The target is a phosphotransferase from Lysinibacillus telephonicus.

Target sequence: MTFERGIYIITGIMASGKSTIAQMLAEQFEKGVHVRGDIFRKMIVKGNIDMTPDYSQSAVEQLKLRYKMAAKVAEMYYNAGFSVVIQDTYLGKEVISFLNEFESKPVYFITLNPSVESIINREQKRNKTGYTTWQVEPLYEVLINENPKIGLWIDS

Starting minibinder: MSEEYKELLKKFDGILSDEEKLALVAILMVAINKEFPGKLVRVRVYKDENGEPEIEKEESESNEFKFR

This is the structural model for those sequences.
Amino acid sequence: MTFERGIYIITGIMASGKSTIAQMLAEQFEKGVHVRGDIFRKMIVKGNIDMTPDYSQSAVEQLKLRYKMAAKVAEMYYNAGFSVVIQDTYLGKEVISFLNEFESKPVYFITLNPSVESIINREQKRNKTGYTTWQVEPLYEVLINENPKIGLWIDS
Amino acid sequence: MSEEYKELLKKFDGILSDEEKLALVAILMVAINKEFPGKLVRVRVYKDENGEPEIEKEESESNEFKFR
Repeated sequence: MTFERGIYIITGIMASGKSTIAQMLAEQFEKGVHVRGDIFRKMIVKGNIDMTPDYSQSAVEQLKLRYKMAAKVAEMYYNAGFSVVIQDTYLGKEVISFLNEFESKPVYFITLNPSVESIINREQKRNKTGYTTWQVEPLYEVLINENPKIGLWIDS
Repeated sequence: MSEEYKELLKKFDGILSDEEKLALVAILMVAINKEFPGKLVRVRVYKDENGEPEIEKEESESNEFKFR
């Protein structure tokens, strides 16, 4: 079974399985790369400004920078003959600006949308290490109401 | 769900959770069928009344986006 070489973008809120699925998808190609979006955020040692529900302009600017870096890294690997799976929490209207950074084809955009109950159950079982600032429900509402309805949506 | 997809699901038994298997298989189905960004493709993944995994594909056109 041969899968088309391309750039695959996987988004979802916390505990959606996006990292595990992205890794496994990348492993299905003969030459596959998994670009984890959190590495670019963590490269900012001082001066990081995280996205919050209130959408500070400075946080949006850093988000766009992170998106641009992920797209450039993906393009470099793609041009070197790899398939690339990019995984991060791509939420809201800034998703369109991210998608416009890609020049290579094909680009597949995948949204993982498990039920809120499933996400909450997984989050509780994972031990609470990352999401003390946000409740699941507000991020779920951003995904449902603000993300562009394009590409592959997987409701589970 | 075709037997080809059921066989694909079995390859990930013991590796991924049921929900992860179904999501991954749905992605691979889109890639095999060469369905491209620019229209909405929704799938629903679930277990039926007998506990058997199912993938239901629904296509809808709401906001077409073209990559350059």

Every structure and binding effect described here is predicted by computation, and none is measured.

## Round 1

True or false: with leucine in place of Arg42 and aspartate in place of Ser62, the binder holds less tightly than the starting design, our first incumbent.

Result: True, by prediction. Arg42, on the binder's first strand, lies against target Trp153 and forms a salt bridge with Asp155, which leucine cannot do. Loop residue Ser62 only grazes target Lys149. The variant cannot be placed reliably, so its contacts are unknown.

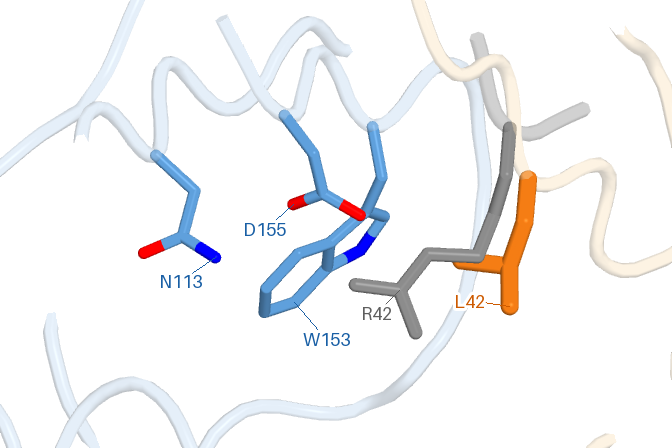
Leucine in place of Arg42 near target Trp153 and Asp155, with the old side chain gray, the new one orange and target residues blue. Here and below, any dashes link polar atoms that lie close in one sampled model; some don't hold up in repeat predictions, and the text doesn't count them.

## Round 2

Do alanine in place of Val43 and tyrosine in place of Asn63 make a better binder?

Result: Yes, a better predicted binder, and the new incumbent. Ala43 gives up valine's packing on target Leu152 and Ile154 but keeps the strand's backbone hydrogen bonds to Trp153 and Asp155. In the binder's third helix, Tyr63 reaches target Ile150, where asparagine had no steady contact, perhaps repaying the loss.

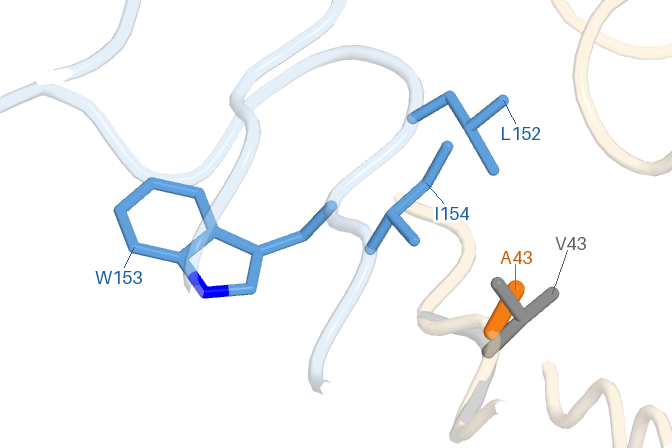
Alanine in place of Val43, beside target Leu152, Trp153 and Ile154.

## Round 3

Where do isoleucine in place of Ala23, aspartate in place of Glu35 and tyrosine in place of Leu40 leave the binder?

Result: Ahead in predicted binding, so all three stay. In the second helix, Ile23 adds target Ile21 and Ser156 to alanine's contact with Ile154, plausibly filling a largely hydrophobic space. Strand residue Tyr40 keeps leucine's target partners, Lys149, Ile150 and Trp153, while loop residue Asp35 merely brushes target Tyr108.

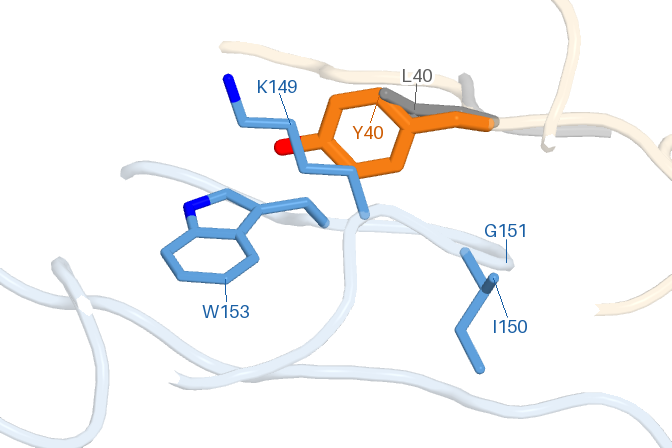
Tyrosine in place of Leu40, with target Lys149, Ile150 and Trp153.

## Round 4

What verdict would you give glutamate in place of Lys11 and glutamine in place of Arg42?

Result: Unfavourable; predicted binding goes down. The first helix loses Lys11's hydrogen bond to target Gln28. Neutral Gln42 forfeits the salt bridge to target Asp155 and hardly reaches Trp153. Either loss could be responsible.

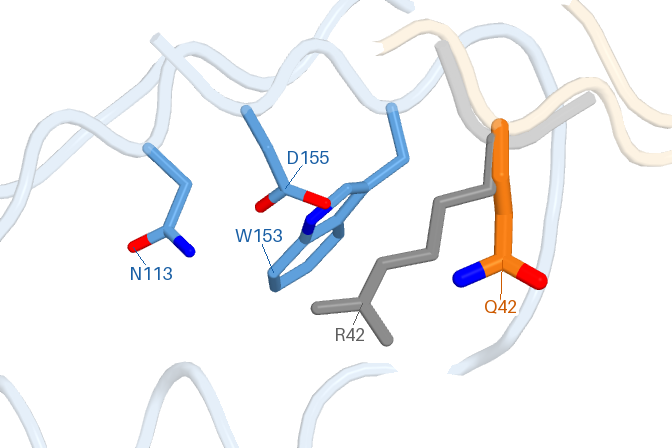
Glutamine in place of Arg42, near target Trp153 and Asp155.

## Round 5

Do glycine in place of Leu8 and isoleucine in place of Phe12 qualify as an improvement?

Result: They don't; predicted binding falls sharply. In the first helix, Leu8 covers target Met1 and Phe3, and Phe12 covers target Met24 and Gln28. Glycine has no side chain to offer, and isoleucine only skims Gln28, so the helix probably loses much of its hydrophobic grip.

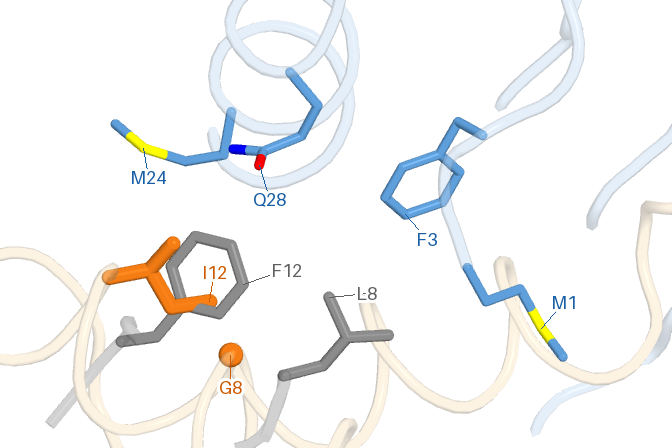
Glycine in place of Leu8 and isoleucine in place of Phe12, with target Met1, Phe3, Met24 and Gln28.

## Round 6

True or false: histidine in place of Leu8 and leucine in place of Phe36 weaken binding.

Result: True, and the predicted drop is large. The more polar His8 scarcely meets target Met1 and Phe3. Loop residue Leu36 keeps phenylalanine's contact with target Leu152 and adds Tyr108 and Gly151, so position 8 is the likelier cause.

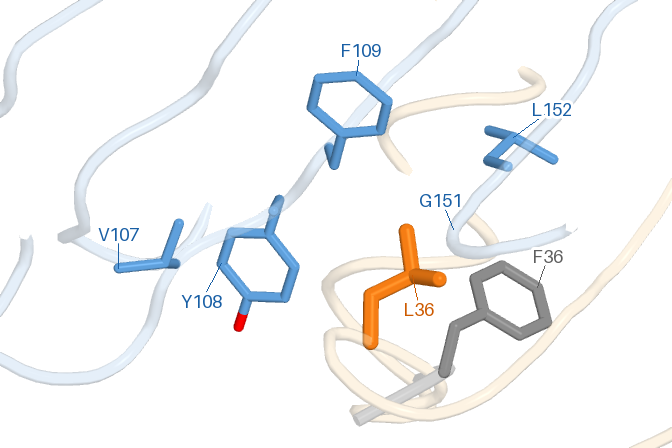
Leucine in place of Phe36, among target Tyr108, Gly151 and Leu152.

## Round 7

Is the binder better with alanine in place of Val30, glycine in place of Lys34 and phenylalanine in place of Lys57?

Result: No, it is predicted to be on par, and the incumbent stays. In the second helix, position 30 trades target Tyr108 for Leu152. Loop residue Gly34 loses lysine's contact with target Glu4, while Phe57, on the second strand, just reaches target Leu152. These changes may be minor or may cancel.

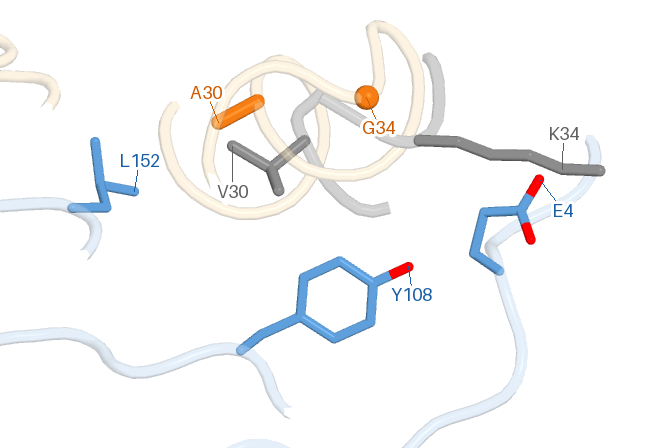
Alanine in place of Val30 and glycine in place of Lys34, with target Glu4, Tyr108 and Leu152.

## Round 8

Where does the variant with lysine in place of Leu16 and leucine in place of Ile23 stand?

Result: Behind the incumbent in predicted binding. Loop residue Leu16 rests on target Met24, a greasy partner that charged lysine abandons. Leu23 keeps target Ile21 and Ile154 but misses Ser156. Binder Phe12 also leaves target Met24, suggesting that this patch loosens.

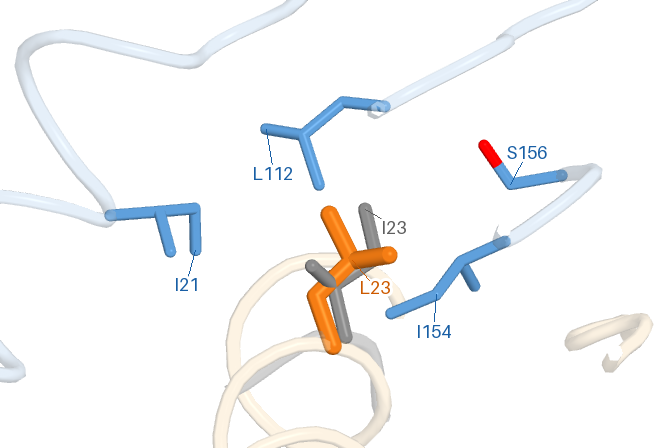
Leucine in place of Ile23, near target Ile21, Ile154 and Ser156.

## Round 9

What is the verdict on serine in place of Lys11 and methionine in place of Lys39?

Result: Unfavourable; computed binding declines. Strand residue Met39 preserves the backbone hydrogen bond to target Gly151. Short Ser11 loses the bond to target Gln28, as glutamate did, which points toward position 11.

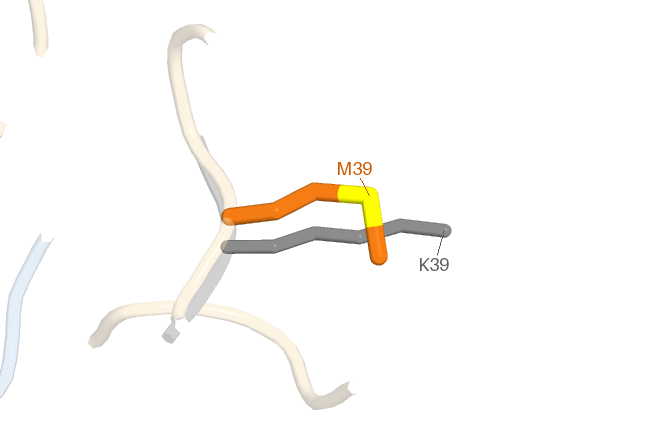
Methionine in place of Lys39, with no target residue near enough to draw.

## Round 10

Do asparagine in place of Phe12 and isoleucine in place of Ser62 earn a place in the design?

Result: They don't; predicted binding drops steeply. Small, polar Asn12 leaves target Met24 and only grazes Gln28. In the incumbent, Ser62 now hydrogen-bonds to the backbone of target Lys149 and touches Ile150; isoleucine, lacking a hydroxyl, does neither. Both substitutions may hurt.

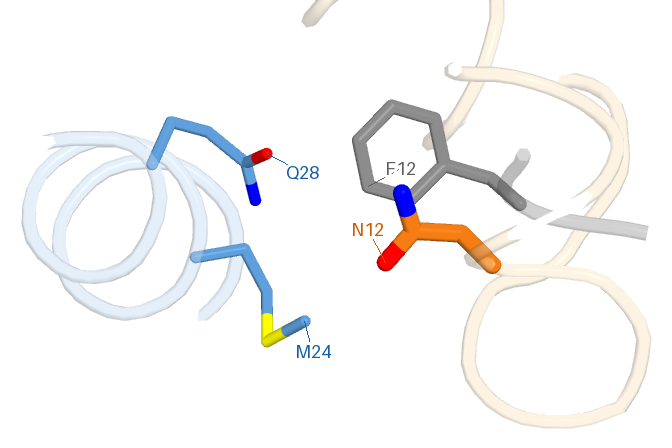
Asparagine in place of Phe12, near target Met24 and Gln28.

## Round 11

True or false: aspartate in place of the binder's Glu4, arginine in place of Lys34 and leucine in place of Glu64 loosen binding.

Result: True, greatly so in the prediction. In the first helix, the shorter Asp4 loses target Met1. Arg34 gains a salt bridge with the target's Glu4, and position 64, in the third helix, moves from target Pro148 to Ile150. These contacts do not explain so large a fall.

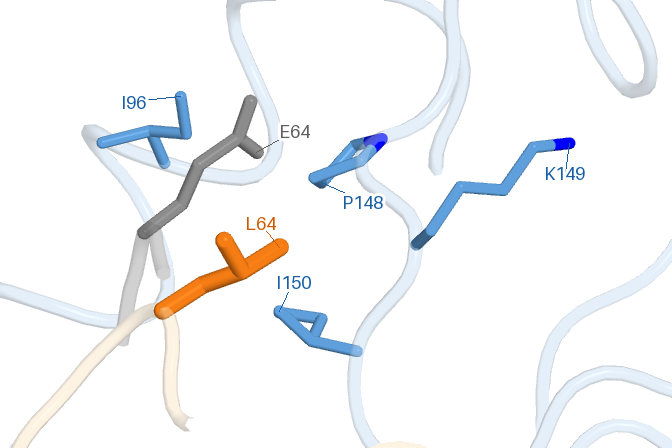
Leucine in place of Glu64, near target Pro148, Lys149 and Ile150.

## Round 12

Do threonine in place of Ile23 and leucine in place of Tyr40 give a better binder?

Result: No, a poorer one by prediction. Thr23 retains target Ile21 and Ile154 but loses Ser156, and Leu40 has the same partners as tyrosine. Both side chains are smaller and may cover the target less fully.

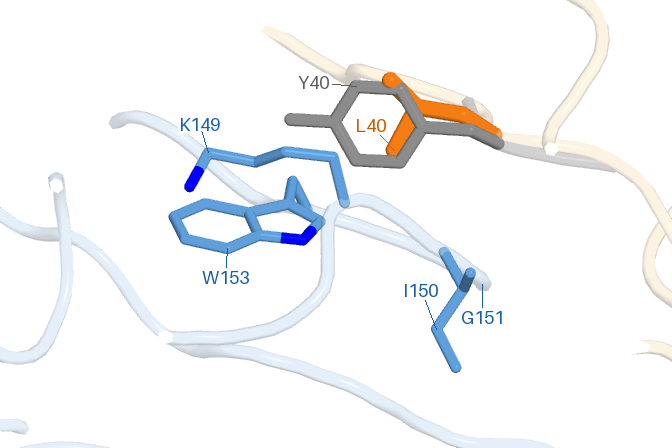
Leucine in place of Tyr40, with target Lys149, Ile150 and Trp153.

## Round 13

How does the variant with glutamine in place of Glu20 and leucine in place of Pro37 compare?

Result: It leads in predicted binding and becomes the incumbent. Gln20, in the second helix, touches target Ile21 just as glutamate did. Loop residue Pro37 had no steady partner in the outgoing incumbent, whereas leucine reaches target Val107 and Ile150. That hydrophobic contact is a plausible source of the gain.

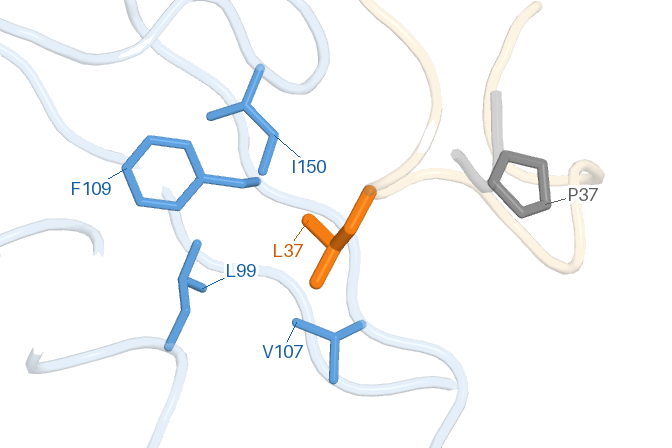
Leucine in place of Pro37, near target Val107 and Ile150, with the old binder laid onto the new pose.

## Round 14

How would you judge proline in place of Glu19 and tyrosine in place of Phe65?

Result: Very unfavourable; predicted binding plunges. Glu19, in the second helix, forms a salt bridge with target Arg122 and a hydrogen bond with Ser156, and proline loses both. In the third helix, Tyr65 keeps target Ile96, Leu99 and Ile150 and loses only Asn100, so suspicion falls mainly on proline.

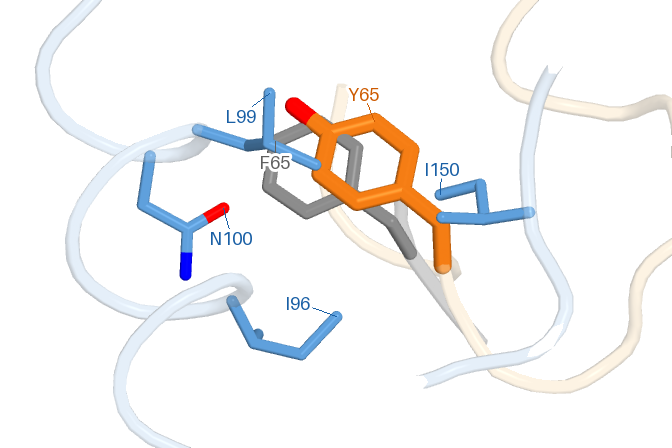
Tyrosine in place of Phe65, with target Ile96, Leu99, Asn100 and Ile150.

## Round 15

Do leucine in place of Lys39 and isoleucine in place of Val41 count as an advance?

Result: They do; predicted binding rises, and both are kept. These strand positions retain their backbone hydrogen bonds, 39 to target Gly151 and 41 to Gly151 and Trp153. The larger Ile41 may sit more snugly on target Leu152, but unchanged partners leave the gain unexplained.

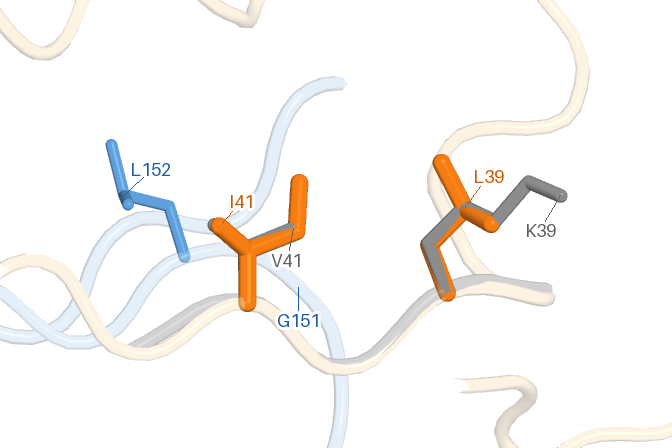
Leucine in place of Lys39 and isoleucine in place of Val41, beside target Gly151 and Leu152.

## Round 16

True or false: lysine in place of Ile32 and aspartate in place of Glu64 reduce binding.

Result: False; the variant is predicted to bind more tightly and takes over as incumbent. Loop position 32 only brushes target Glu4 and Tyr108 either way. Asp64 keeps target Pro148 and Lys149, lets go of Ile150 and gains a hydrogen bond to the Lys149 backbone, which its shorter side chain may suit.

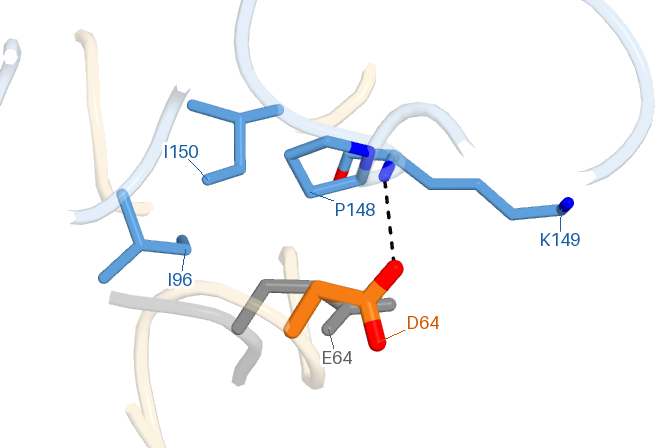
Aspartate in place of Glu64, near target Pro148, Lys149 and Ile150.

## Round 17

Is the binder better with isoleucine in place of Leu16 and tyrosine in place of Ile23?

Result: No, the two are predicted to be level, so the incumbent remains. Ile16 preserves the contact with target Met24. Tyr23 keeps target Ile21 and Ile154, adds Leu112 and hydrogen-bonds to Ser156. The ring evidently has room, but more contacts need not mean a gain.

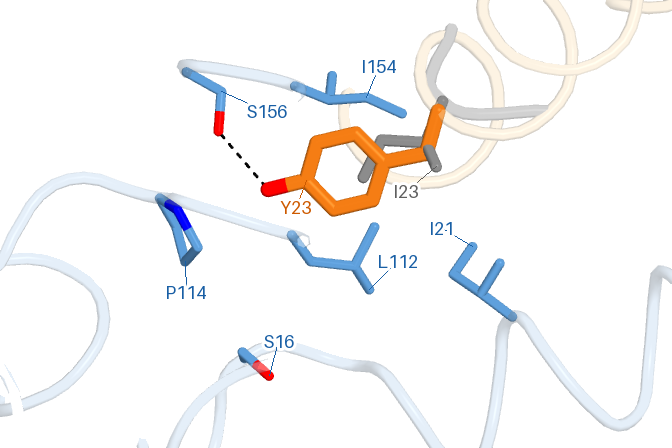
Tyrosine in place of Ile23, among target Ile21, Leu112, Ile154 and Ser156.

## Round 18

Where do leucine in place of Ala31, serine in place of Lys34 and glutamine in place of Arg44 put the binder?

Result: Far behind in predicted binding. Loop residue Leu31 still meets target Tyr8 and Tyr108 but loses alanine's backbone hydrogen bond to Tyr108. Ser34 leaves target Pro106, while strand residue Gln44 makes firmer contact with target Asp155. The whole binder shifts, possibly because leucine is too bulky here.

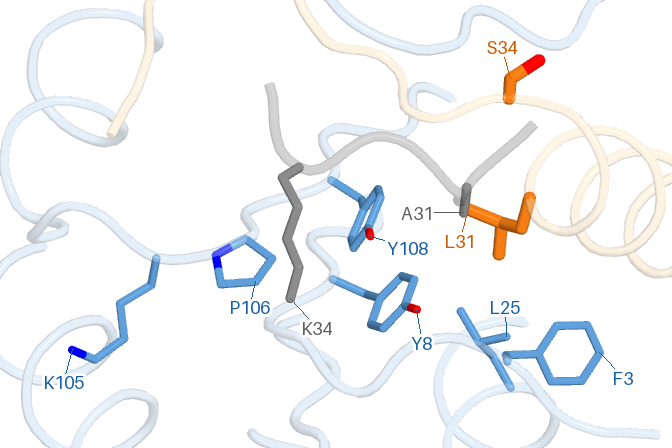
Leucine in place of Ala31 and serine in place of Lys34, with target Tyr8, Pro106 and Tyr108.

## Round 19

What verdict goes to leucine in place of Ile41 and tyrosine in place of Arg68?

Result: Strongly unfavourable; predicted binding falls a long way. Leu41 keeps the same contacts, though leucine generally suits strands less well than isoleucine. At the binder's tail, Arg68 rests on target Ile96 and hydrogen-bonds to Asn100, whereas tyrosine only skims Asn100. Either substitution could contribute.

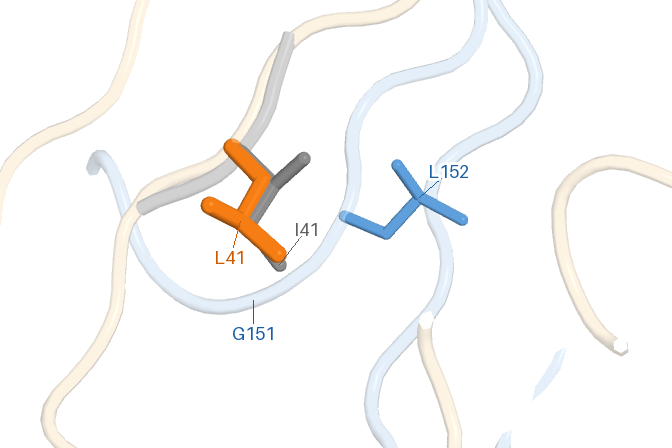
Leucine in place of Ile41, beside target Gly151 and Leu152.

## What the target wants

The best design is the incumbent from round 16, predicted to bind far better than the start. It carries the substitutions of rounds 2, 3, 13, 15 and 16.

Final sequence: MSEEYKELLKKFDGILSDEQKLILVAILMVAKNKDFLGLYIRARVYKDENGEPEIEKEESESYDFKFR

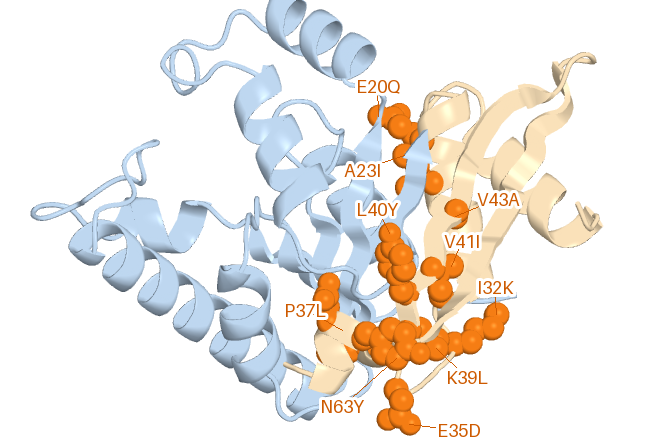
The final complex, with the target pale blue, the binder pale orange and side chains that differ from the start as orange spheres.

Because substitutions came in groups, each position's role is an inference. The predictions favor a binder strand, positions 39 to 45, paired through its backbone with target Gly151, Trp153 and Asp155. It does well with tyrosine at 40, isoleucine at 41 and arginine at 42 facing target Asp155, while alanine suffices at 43.

They also favor hydrophobic cover from the binder: Leu8 and Phe12 on target Phe3 and Met24, leucine or isoleucine at 16, isoleucine or tyrosine at 23, and Leu37 on target Val107 and Ile150. Around these, the favored polar links join binder Lys11 to target Gln28, Glu19 to target Arg122, Ser62 and Asp64 to the backbone of target Lys149, and Arg68 to target Asn100.

What the predictions disfavor is shrinking binder positions 8 and 12 or making them polar, putting a charge at 16, adding bulk at 31, or removing the side chains that make those polar links.